Fitting a small helical binder to a Campylobacter ModABC surface

A protein surface that mixes exposed aromatic rings, charged side chains and open loop backbone poses a chemical problem. Covering a ring releases water, but covering a polar group can cost a hydrogen bond unless the binder replaces it. Here a 69-residue minibinder meets such a site on the ATP-binding protein of the Campylobacter molybdenum ABC transporter ModABC. All structures and changes in binding described here are predictions, and none has been measured.

Target sequence: MIHFHCQKSFDGFKLDLEFKINNGEFVALYGKSGSGKSTILRLLAGFDKPDSGAISSDGAIYYNKDIFLPPQKRNIGYLFQDYALFPNMSVIQNLLFAKNDIKFATELLELAELLEFQNAYPHTLSGGQKQRTALARALMRRPKILLLDEPLSALDAKLRIKLQDYLSQIHKKYNMSIILVSHDKHEIYRLANHIYEIDNGKIIQSGTPKELFLNSNLDQNINLLATILEINSQSITCEYANQIYKIPATNINKFKIGDTITLSTQISNLKVDI

Starting binder sequence: MSISEKIMKLIKEIEKEPEENRKKILKKFLKKEKDTYVHNVLKAILSERPEFGDLFKEVSKYLEELKKQ

A model of the two together, with the target as the first chain:
């Protein structure tokens, strides 16, 4: 179990929150840009130091008033939004940089559907292939905790879904705790077991994706997470549940292809058809 | 130069040098590179390999000293 209870202040911003993560749980930190989500990841990883509080995992103290456990001893994998791949190393060489374990590197590449690209260099890879390579490298030291800082934000819709499937497979196969920083309700609903909503350095609510994102009151709107495929002057083409829809829309300048949006209608307007 | 290229160049330079010179190379890089995102990526990469533990401590110490200025 991860227990995080920290305070940190800087330049008009104050983080003060507490949360717990069960072993093998997939947790999402959800909220607006600047709410403190990335700061939480850096504090947990030991890249930054809290002003006060405590951090522990499975009885090991990562931080308190007397102890600061260095990141190398925290058993944490960290995936940045940037891929951080070494351009003059092949796919397999990038993995082996983290740890020289060819058997495990091969296993991770098979799972990532990258085994045939093991001798390829990063510049030859698609964005999704680069992300899966970087994720596989983060796993090479067999972390108990995997920290993901908006790992899918730079990918188009199809590549995001493929990486989401890969993350789900990793989570099931290696039974690690995952903390995902995201503002994408669709991705969180697909992947996470629990959500902490963060605003101005505080947890403002928490629960399962069903509790926070699912609306079942017939008099309320149904909110469906969909991915934008095309934007037209008076409509948006999007994907929901492996189907493509053209939806009337205004204020289209606020949207971009690949965004996850909420489609809204009253639940009473929907019919189940077989 | 991309973040990956900056850091890979630094890691190659450090690996070529005896241990007593590595901290000097690292401090020179940190004086030149001001981007905190690059600093955080560097910390993460140094934390991947146990033999870089001393270098990680130097990065953290130097960056804390800069905050006091």
């Amino acid at each position: 179990m991860i227990h995080f209870h920290c305070q940190k202040s800087f330049d008009g911003f104050k983080l003060d929150l507490e949360f717990k993560i069960n072993n093998g749980e997939f947790v999402a930190l959800y909220g607006k840009s600047g709410s403190g989500k990335s700061t939480i990841l850096r504090l947990l990883a030991g890249f930054d130091k809290p002003d006060s509080g405590a951090i522990s995992s499975d009885g090991a103290i990562y931080y308190n008033k007397d102890i600061f456990l260095p990141p190398q001893k925290r058993n944490i994998g960290y995936l940045f939004q940037d891929y951080a791949l070494f351009p003059n190393m092949s796919v397999i060489q990038n993995l082996l940089f983290a740890k020289n374990d060819i058997k495990f590197a091969t296993e991770l590449l098979e799972l990532a559907e990258l085994l045939e690209f093991q001798n390829a260099y990063p510049h030859t890879l698609s964005g999704g292939q680069k992300q899966r390579t970087a994720l596989a490298r983060a796993l090479m030291r067999r972390p108990k905790i995997l920290l993901l800082d908006e790992p899918l934000s730079a990918l188009d819709a199809k590549l995001r879904i493929k990486l989401q499937d890969y993350l789900s497979q990793i989570h099931k196969k290696y039974n690690m705790s995952i903390i995902l920083v995201s503002h994408d309700k669709h991705e969180i609903y697909r992947l996470a077991n629990h959500i902490y909503e963060i605003d101005n350095g505080k947890i403002i609510q928490s629960g399962t994706p069903k509790e926070l994102f699912l609306n079942s009151n017939l008099d309320q709107n149904i909110n469906l997470l969909a991915t934008i495929l095309e934007i037209n002057s008076q409509s948006i083409t999007c994907e929901y549940a492996n189907q493509i829809y053209k939806i009337p829309a205004t204020n289209i300048n606020k949207f971009k292809i690949g965004d996850t949006i909420t489609l809204s209608t009253q639940i009473s307007n929907l019919k189940v058809d077989i | 130069m991309s973040i990956s290229e900056k850091i890979m160049k630094l890691i190659k330079e450090i690996e070529k040098e005896p241990e007593e010179n590595r901290k000097k190379i690292l401090k020179k890089f940190l004086k030149k590179e001001k981007d905190t995102y690059v600093h955080n990526v560097l910390k993460a990469i140094l934390s991947e390999r146990p033999e870089f533990g001393d270098l990680f401590k130097e990065v953290s110490k130097y960056l804390e000293e800069l905050k006091k200025q």

The binder's helix 1 lies along the target loop from A84 to M89, helix 3 crosses target F47, F80 and F97, and helix 4 reaches target P71 and Q72. Every substitution is in the binder, and each design is compared with its parent, the best design so far.

The first design combines A to M at position 44 with K to H at position 67, and predicted binding is essentially unchanged. Methionine keeps alanine's contacts with target F47 and F80 and adds Y78. Histidine removes a positive charge from beside target K8. Neither apparent gain shows in the outcome, so the parent stays.

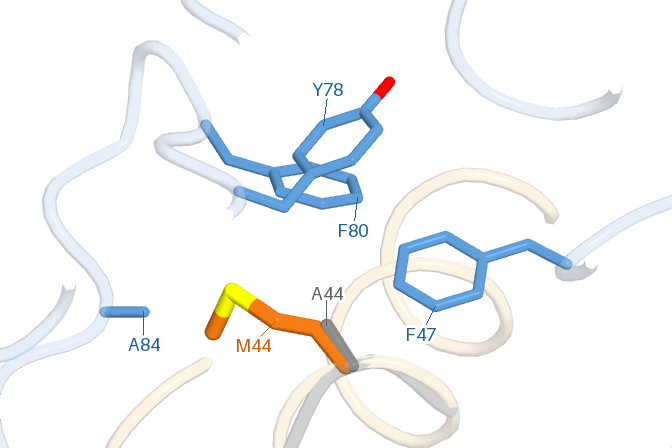
A to M at position 44 near target F47, Y78 and F80, with the old side chain gray, the new one orange and target residues blue. Only one of the repeated predictions is pictured each time, with dashes for its possible hydrogen bonds; the discussion ignores those that don't recur across predictions.

S to N at position 4 together with Y to E at position 37 is expected to hurt, and the design cannot be placed reliably on the target. In the parent, these positions hydrogen-bond to the backbone of target L85 and D82, respectively. Glutamate would give up the ring against target F80 and bring like charge near D82, though that explanation is tentative.

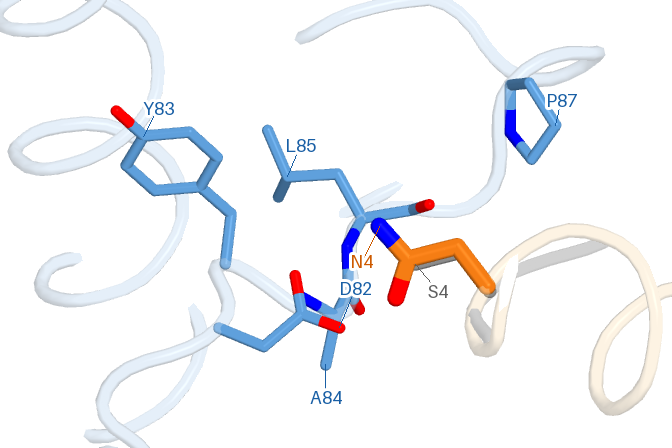
S to N at position 4, overlaid on the parent's pose, near target Y83, A84 and L85.

Three substitutions come next: V to H at position 41, E to F at position 48 and G to A at position 53. The combination is predicted to improve binding. Histidine trades contact with target F80 for a hydrogen bond to D82. Phenylalanine gives up a salt bridge to target R137 but nestles among F80, F97, A98 and R137, while alanine only grazes Q72. Burying a ring plausibly repays the lost charge pair, though the credit cannot be divided. This design becomes the parent.

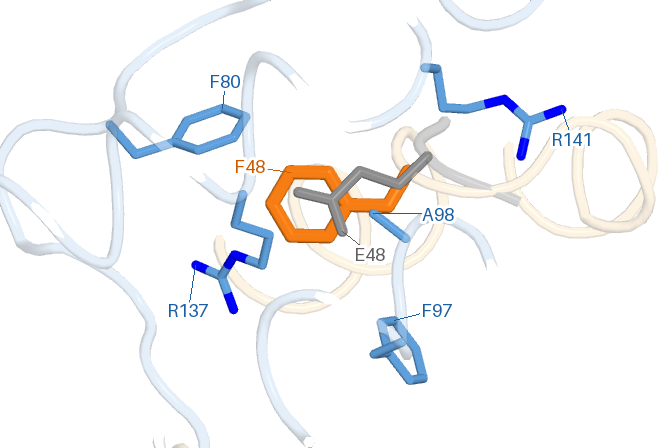
E to F at position 48 among target F80, F97, A98 and R137.

With M to W at position 8 and A to T at position 44, predicted binding stays about level. Tryptophan still rests on target F86 and exchanges M89 for N88, while threonine touches target F80 as alanine did. The extra bulk brings no evident benefit and is not kept.

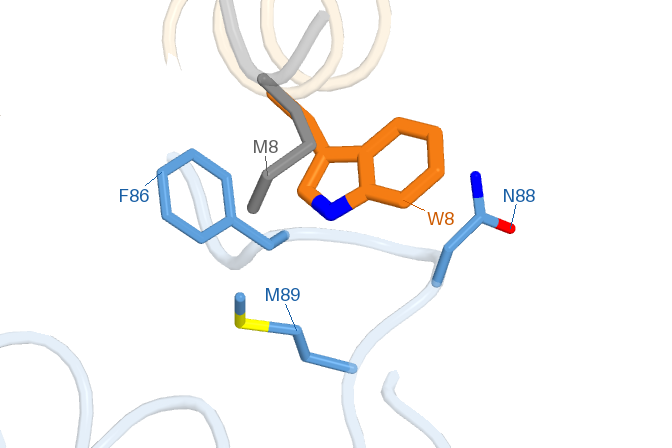
M to W at position 8 beside target F86, N88 and M89.

A design carrying F to W at position 48, A to S at position 53 and F to W at position 56 is expected to be a much weaker binder. At 48, tryptophan reaches target F86 but loses F80 and A98. At 56, it leaves target F47 for F68 and P70. Serine remains marginal to the interface. The larger rings may fit poorly where phenylalanine sat, and the parent stands.

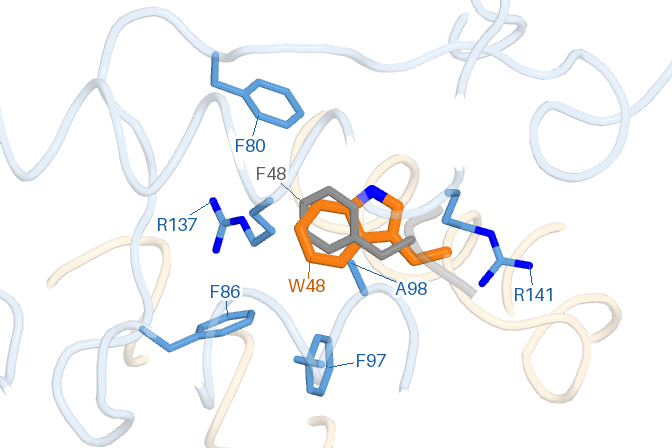
F to W at position 48 among target F80, F86, F97, A98 and R137.

E to L at position 15, F to L at position 48 and F to Y at position 56 are together computed to be unfavorable. Position 15 makes no lasting contact, and tyrosine adds a hydrogen bond to the backbone of target G46. Leucine at 48 keeps target F97 and R137 but loses F80 and A98, suggesting that hydrophobicity needs the appropriate shape here. The parent is retained.

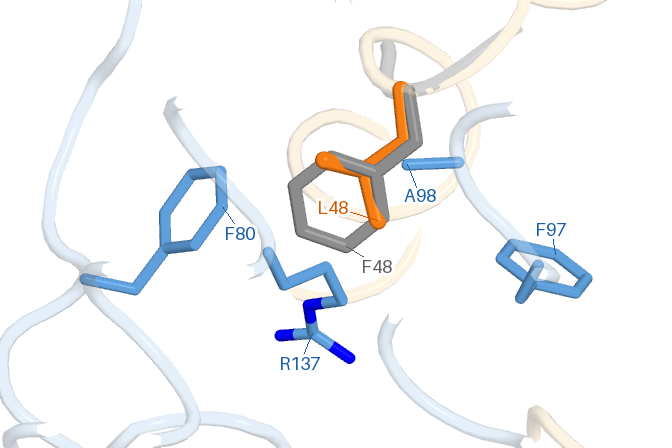
F to L at position 48 near target F80, F97, A98 and R137.

Predicted binding is stronger with M to Q at position 8 and A to V at position 44. Glutamine still lies against target F86, and its amide hydrogen-bonds to the backbone of N88, which methionine's side chain cannot do. Valine presents a larger nonpolar surface to target F80. Either may contribute, and both pass into the new parent.

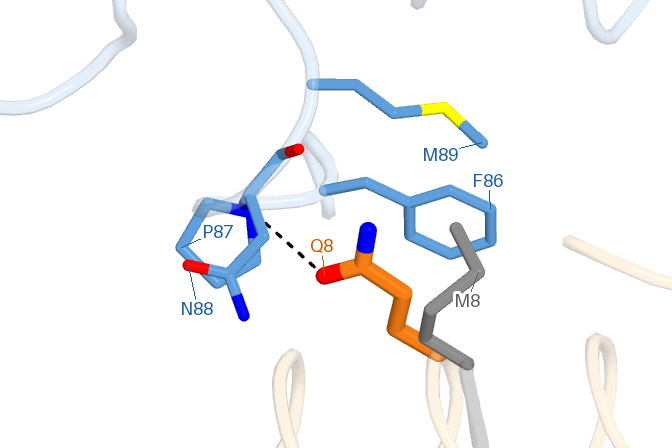
M to Q at position 8 beside target F86, N88 and M89.

The next design takes F to Y at position 52, A to Q at position 53 and F to W at position 56, and is predicted to impair binding. Tyrosine remains peripheral, glutamine loses alanine's contact with target P70, and tryptophan adds target G46 and Q72. Elsewhere, binder K43 stops leaning on target F47. Crowding could be responsible, and none of the three is kept.

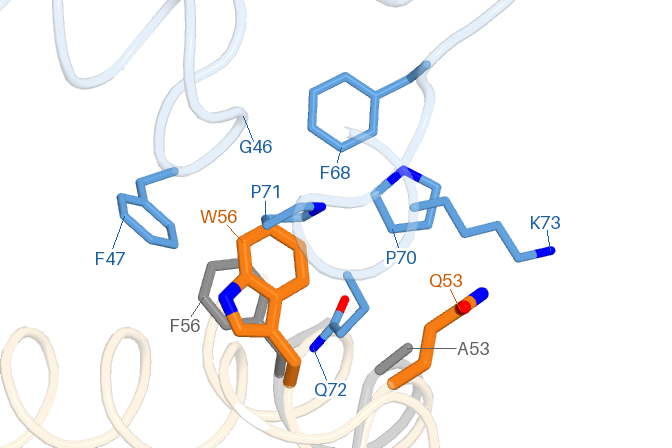
F to W at position 56 and A to Q at position 53 near target G46, F47, P70, P71 and Q72.

Restoring two starting residues, Q to M at position 8 and F to E at position 48, is computed to be strongly unfavorable. Methionine loses the bond to the target N88 backbone. Glutamate regains its salt bridge with target R137 and hydrogen-bonds to Y83, but no longer covers F97 and A98. These polar gains apparently cannot offset the two losses, so the parent stays.

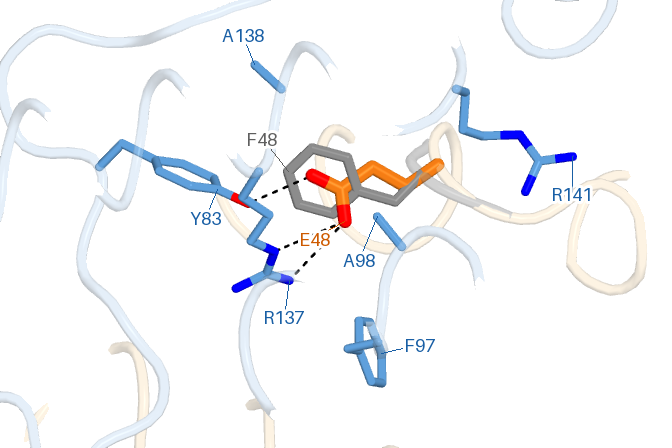
F to E at position 48 near target Y83, F97, A98 and R137.

Q to Y at position 8 with L to Y at position 46 is expected to hurt badly, and the model finds no dependable binding arrangement. The parent's L46 meets target Q72 through its backbone, so tyrosine there might disturb the binder's own packing. Since tryptophan was tolerated at 8, bulk at that position is an unconvincing explanation by itself. Both substitutions are dropped.

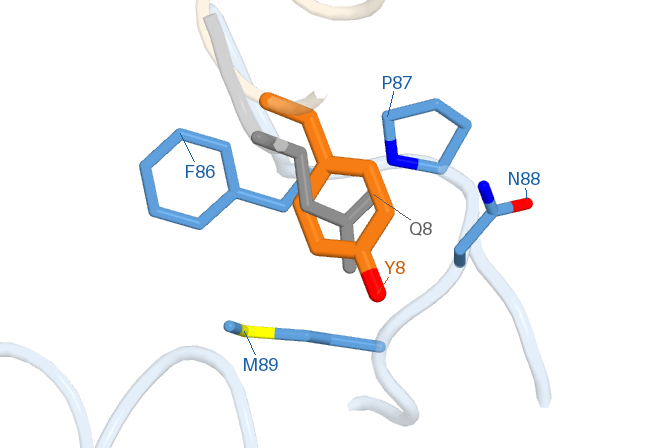
Q to Y at position 8 near target F86, P87 and N88.

Pairing I to F at position 7 with K to W at position 57 gives weaker predicted binding. Phenylalanine only skims target F86, as isoleucine did, while tryptophan makes new contacts with target F68 and P70. The contacts do not explain the decline, and the parent remains.

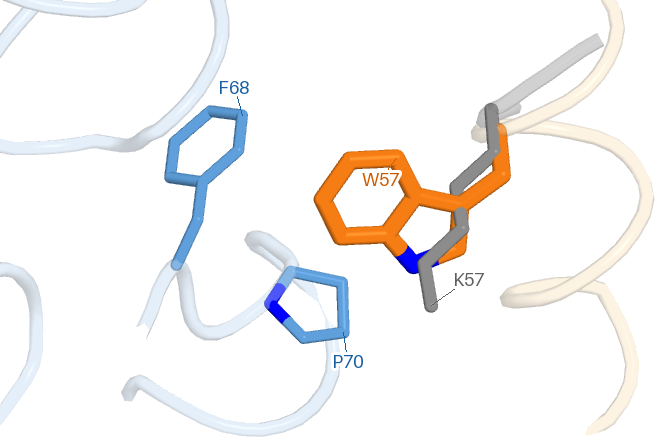
K to W at position 57 beside target F68 and P70.

Q to D at position 8 and F to A at position 52 are predicted to impair binding severely, leaving the binder's placement uncertain. Aspartate is shorter than glutamine and lacks its amide donor. Binder F52 has little contact with the target, so its ring may instead support the binder's fold. These are inferences from the parent, which is kept.

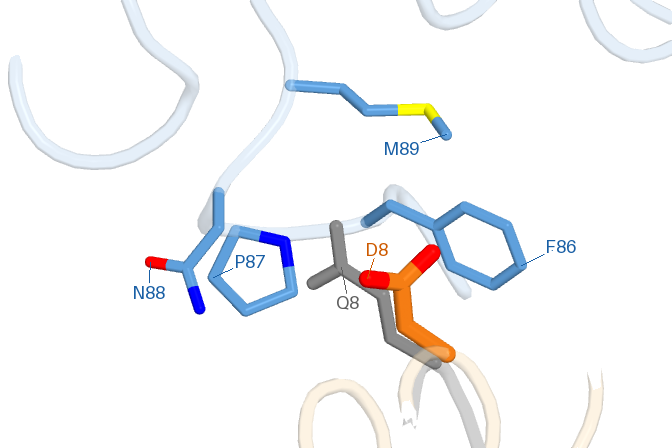
Q to D at position 8, overlaid on the parent's pose, near target F86 and N88.

K to Q at position 43 with F to V at position 56 is expected to help. Glutamine preserves lysine's packing and backbone bond with target F47 and adds a hydrogen bond to R42, probably a better partner for a neutral amide than for another positive charge. Valine reaches target F47 and P71 with less bulk. Binder N40 also gains contacts with target R42 and F80. The pair is carried forward as the new parent.

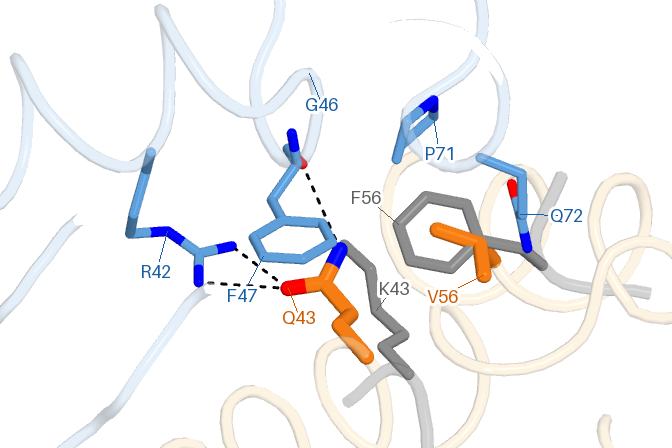
F to V at position 56 and K to Q at position 43 near target R42, F47 and P71.

Predicted binding is far weaker for S to N at position 4, Q to D at position 8 and F to E at position 48. Asparagine holds the backbone of target L85 but loses Y83 and A84. Aspartate hydrogen-bonds to target N88, though no longer to its backbone, and loses P87. Glutamate pairs with target R137 but leaves F97 and A138. Several anchors seem to loosen at once, and the parent stays.

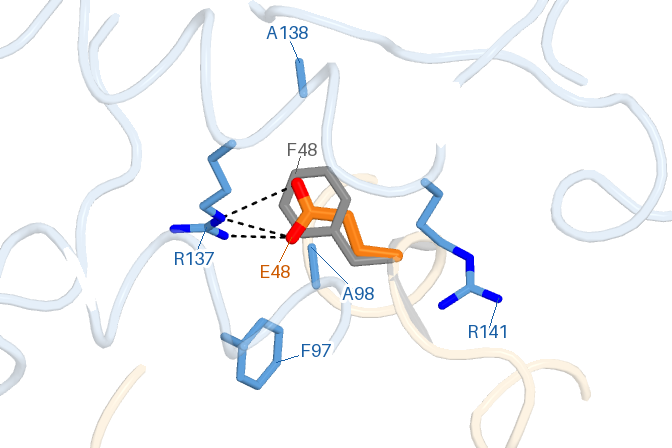
F to E at position 48 near target F97, R137 and A138.

S to G at position 4, R to L at position 49 and A to S at position 53 yield a design expected to be a weaker binder. Glycine loses serine's bonds to the backbone of target Y83 and L85. Leucine still touches target F97 but loses arginine's bond to its backbone, while serine at 53 stays peripheral. The missing hydrogen bonds are a likely cost, and the parent is retained.

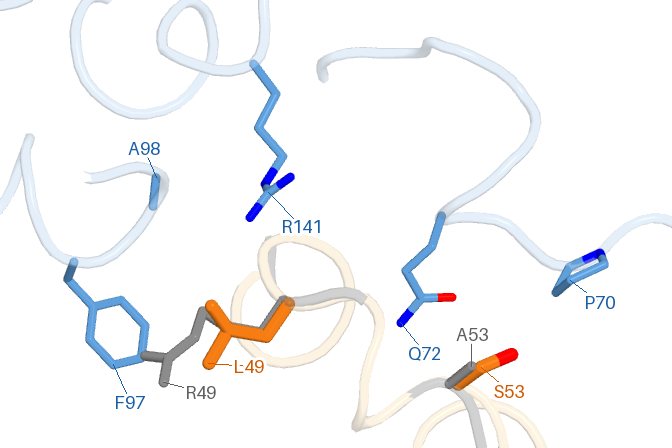
R to L at position 49 and A to S at position 53 near target P70, Q72 and F97.

The best design overall therefore carries Q8, H41, Q43, V44, F48, A53 and V56. It is predicted to bind much more strongly than the starting design, and its interface is modelled with confidence.

Final binder sequence: MSISEKIQKLIKEIEKEPEENRKKILKKFLKKEKDTYVHNHLQVILSFRPEFADLVKEVSKYLEELKKQ

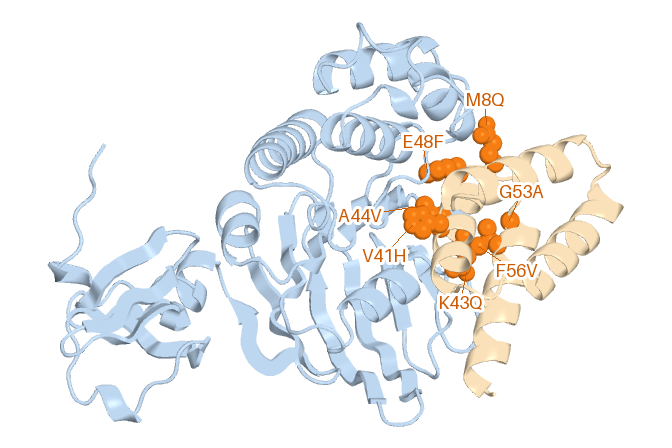
The final complex, with the target pale blue, the binder pale orange and side chains that differ from the start as orange spheres.

For this target, the predictions favor well-fitted nonpolar contacts bordered by hydrogen bonds, many to exposed backbone. Binder position 48 suits phenylalanine against target F97, A98 and R137, supported by binder I11 and I45 on target F86 and F97. Compact valines at 44 and 56 cover target F47, while binder Y37 and H41 lie against target F80. Among polar residues, the predictions favor serine at 4 and glutamine at 8 for the target's Y83 to N88 loop, glutamine at 43 for target R42 and F47, and arginine at 49 for the target F97 backbone.

They weigh against glutamate, leucine or tryptophan at 48, aspartate at 8, replacing serine at 4, and enlarging the ring at 56. Because substitutions always came in groups, these preferences belong to combinations, and an added contact or salt bridge is not enough to expect stronger binding.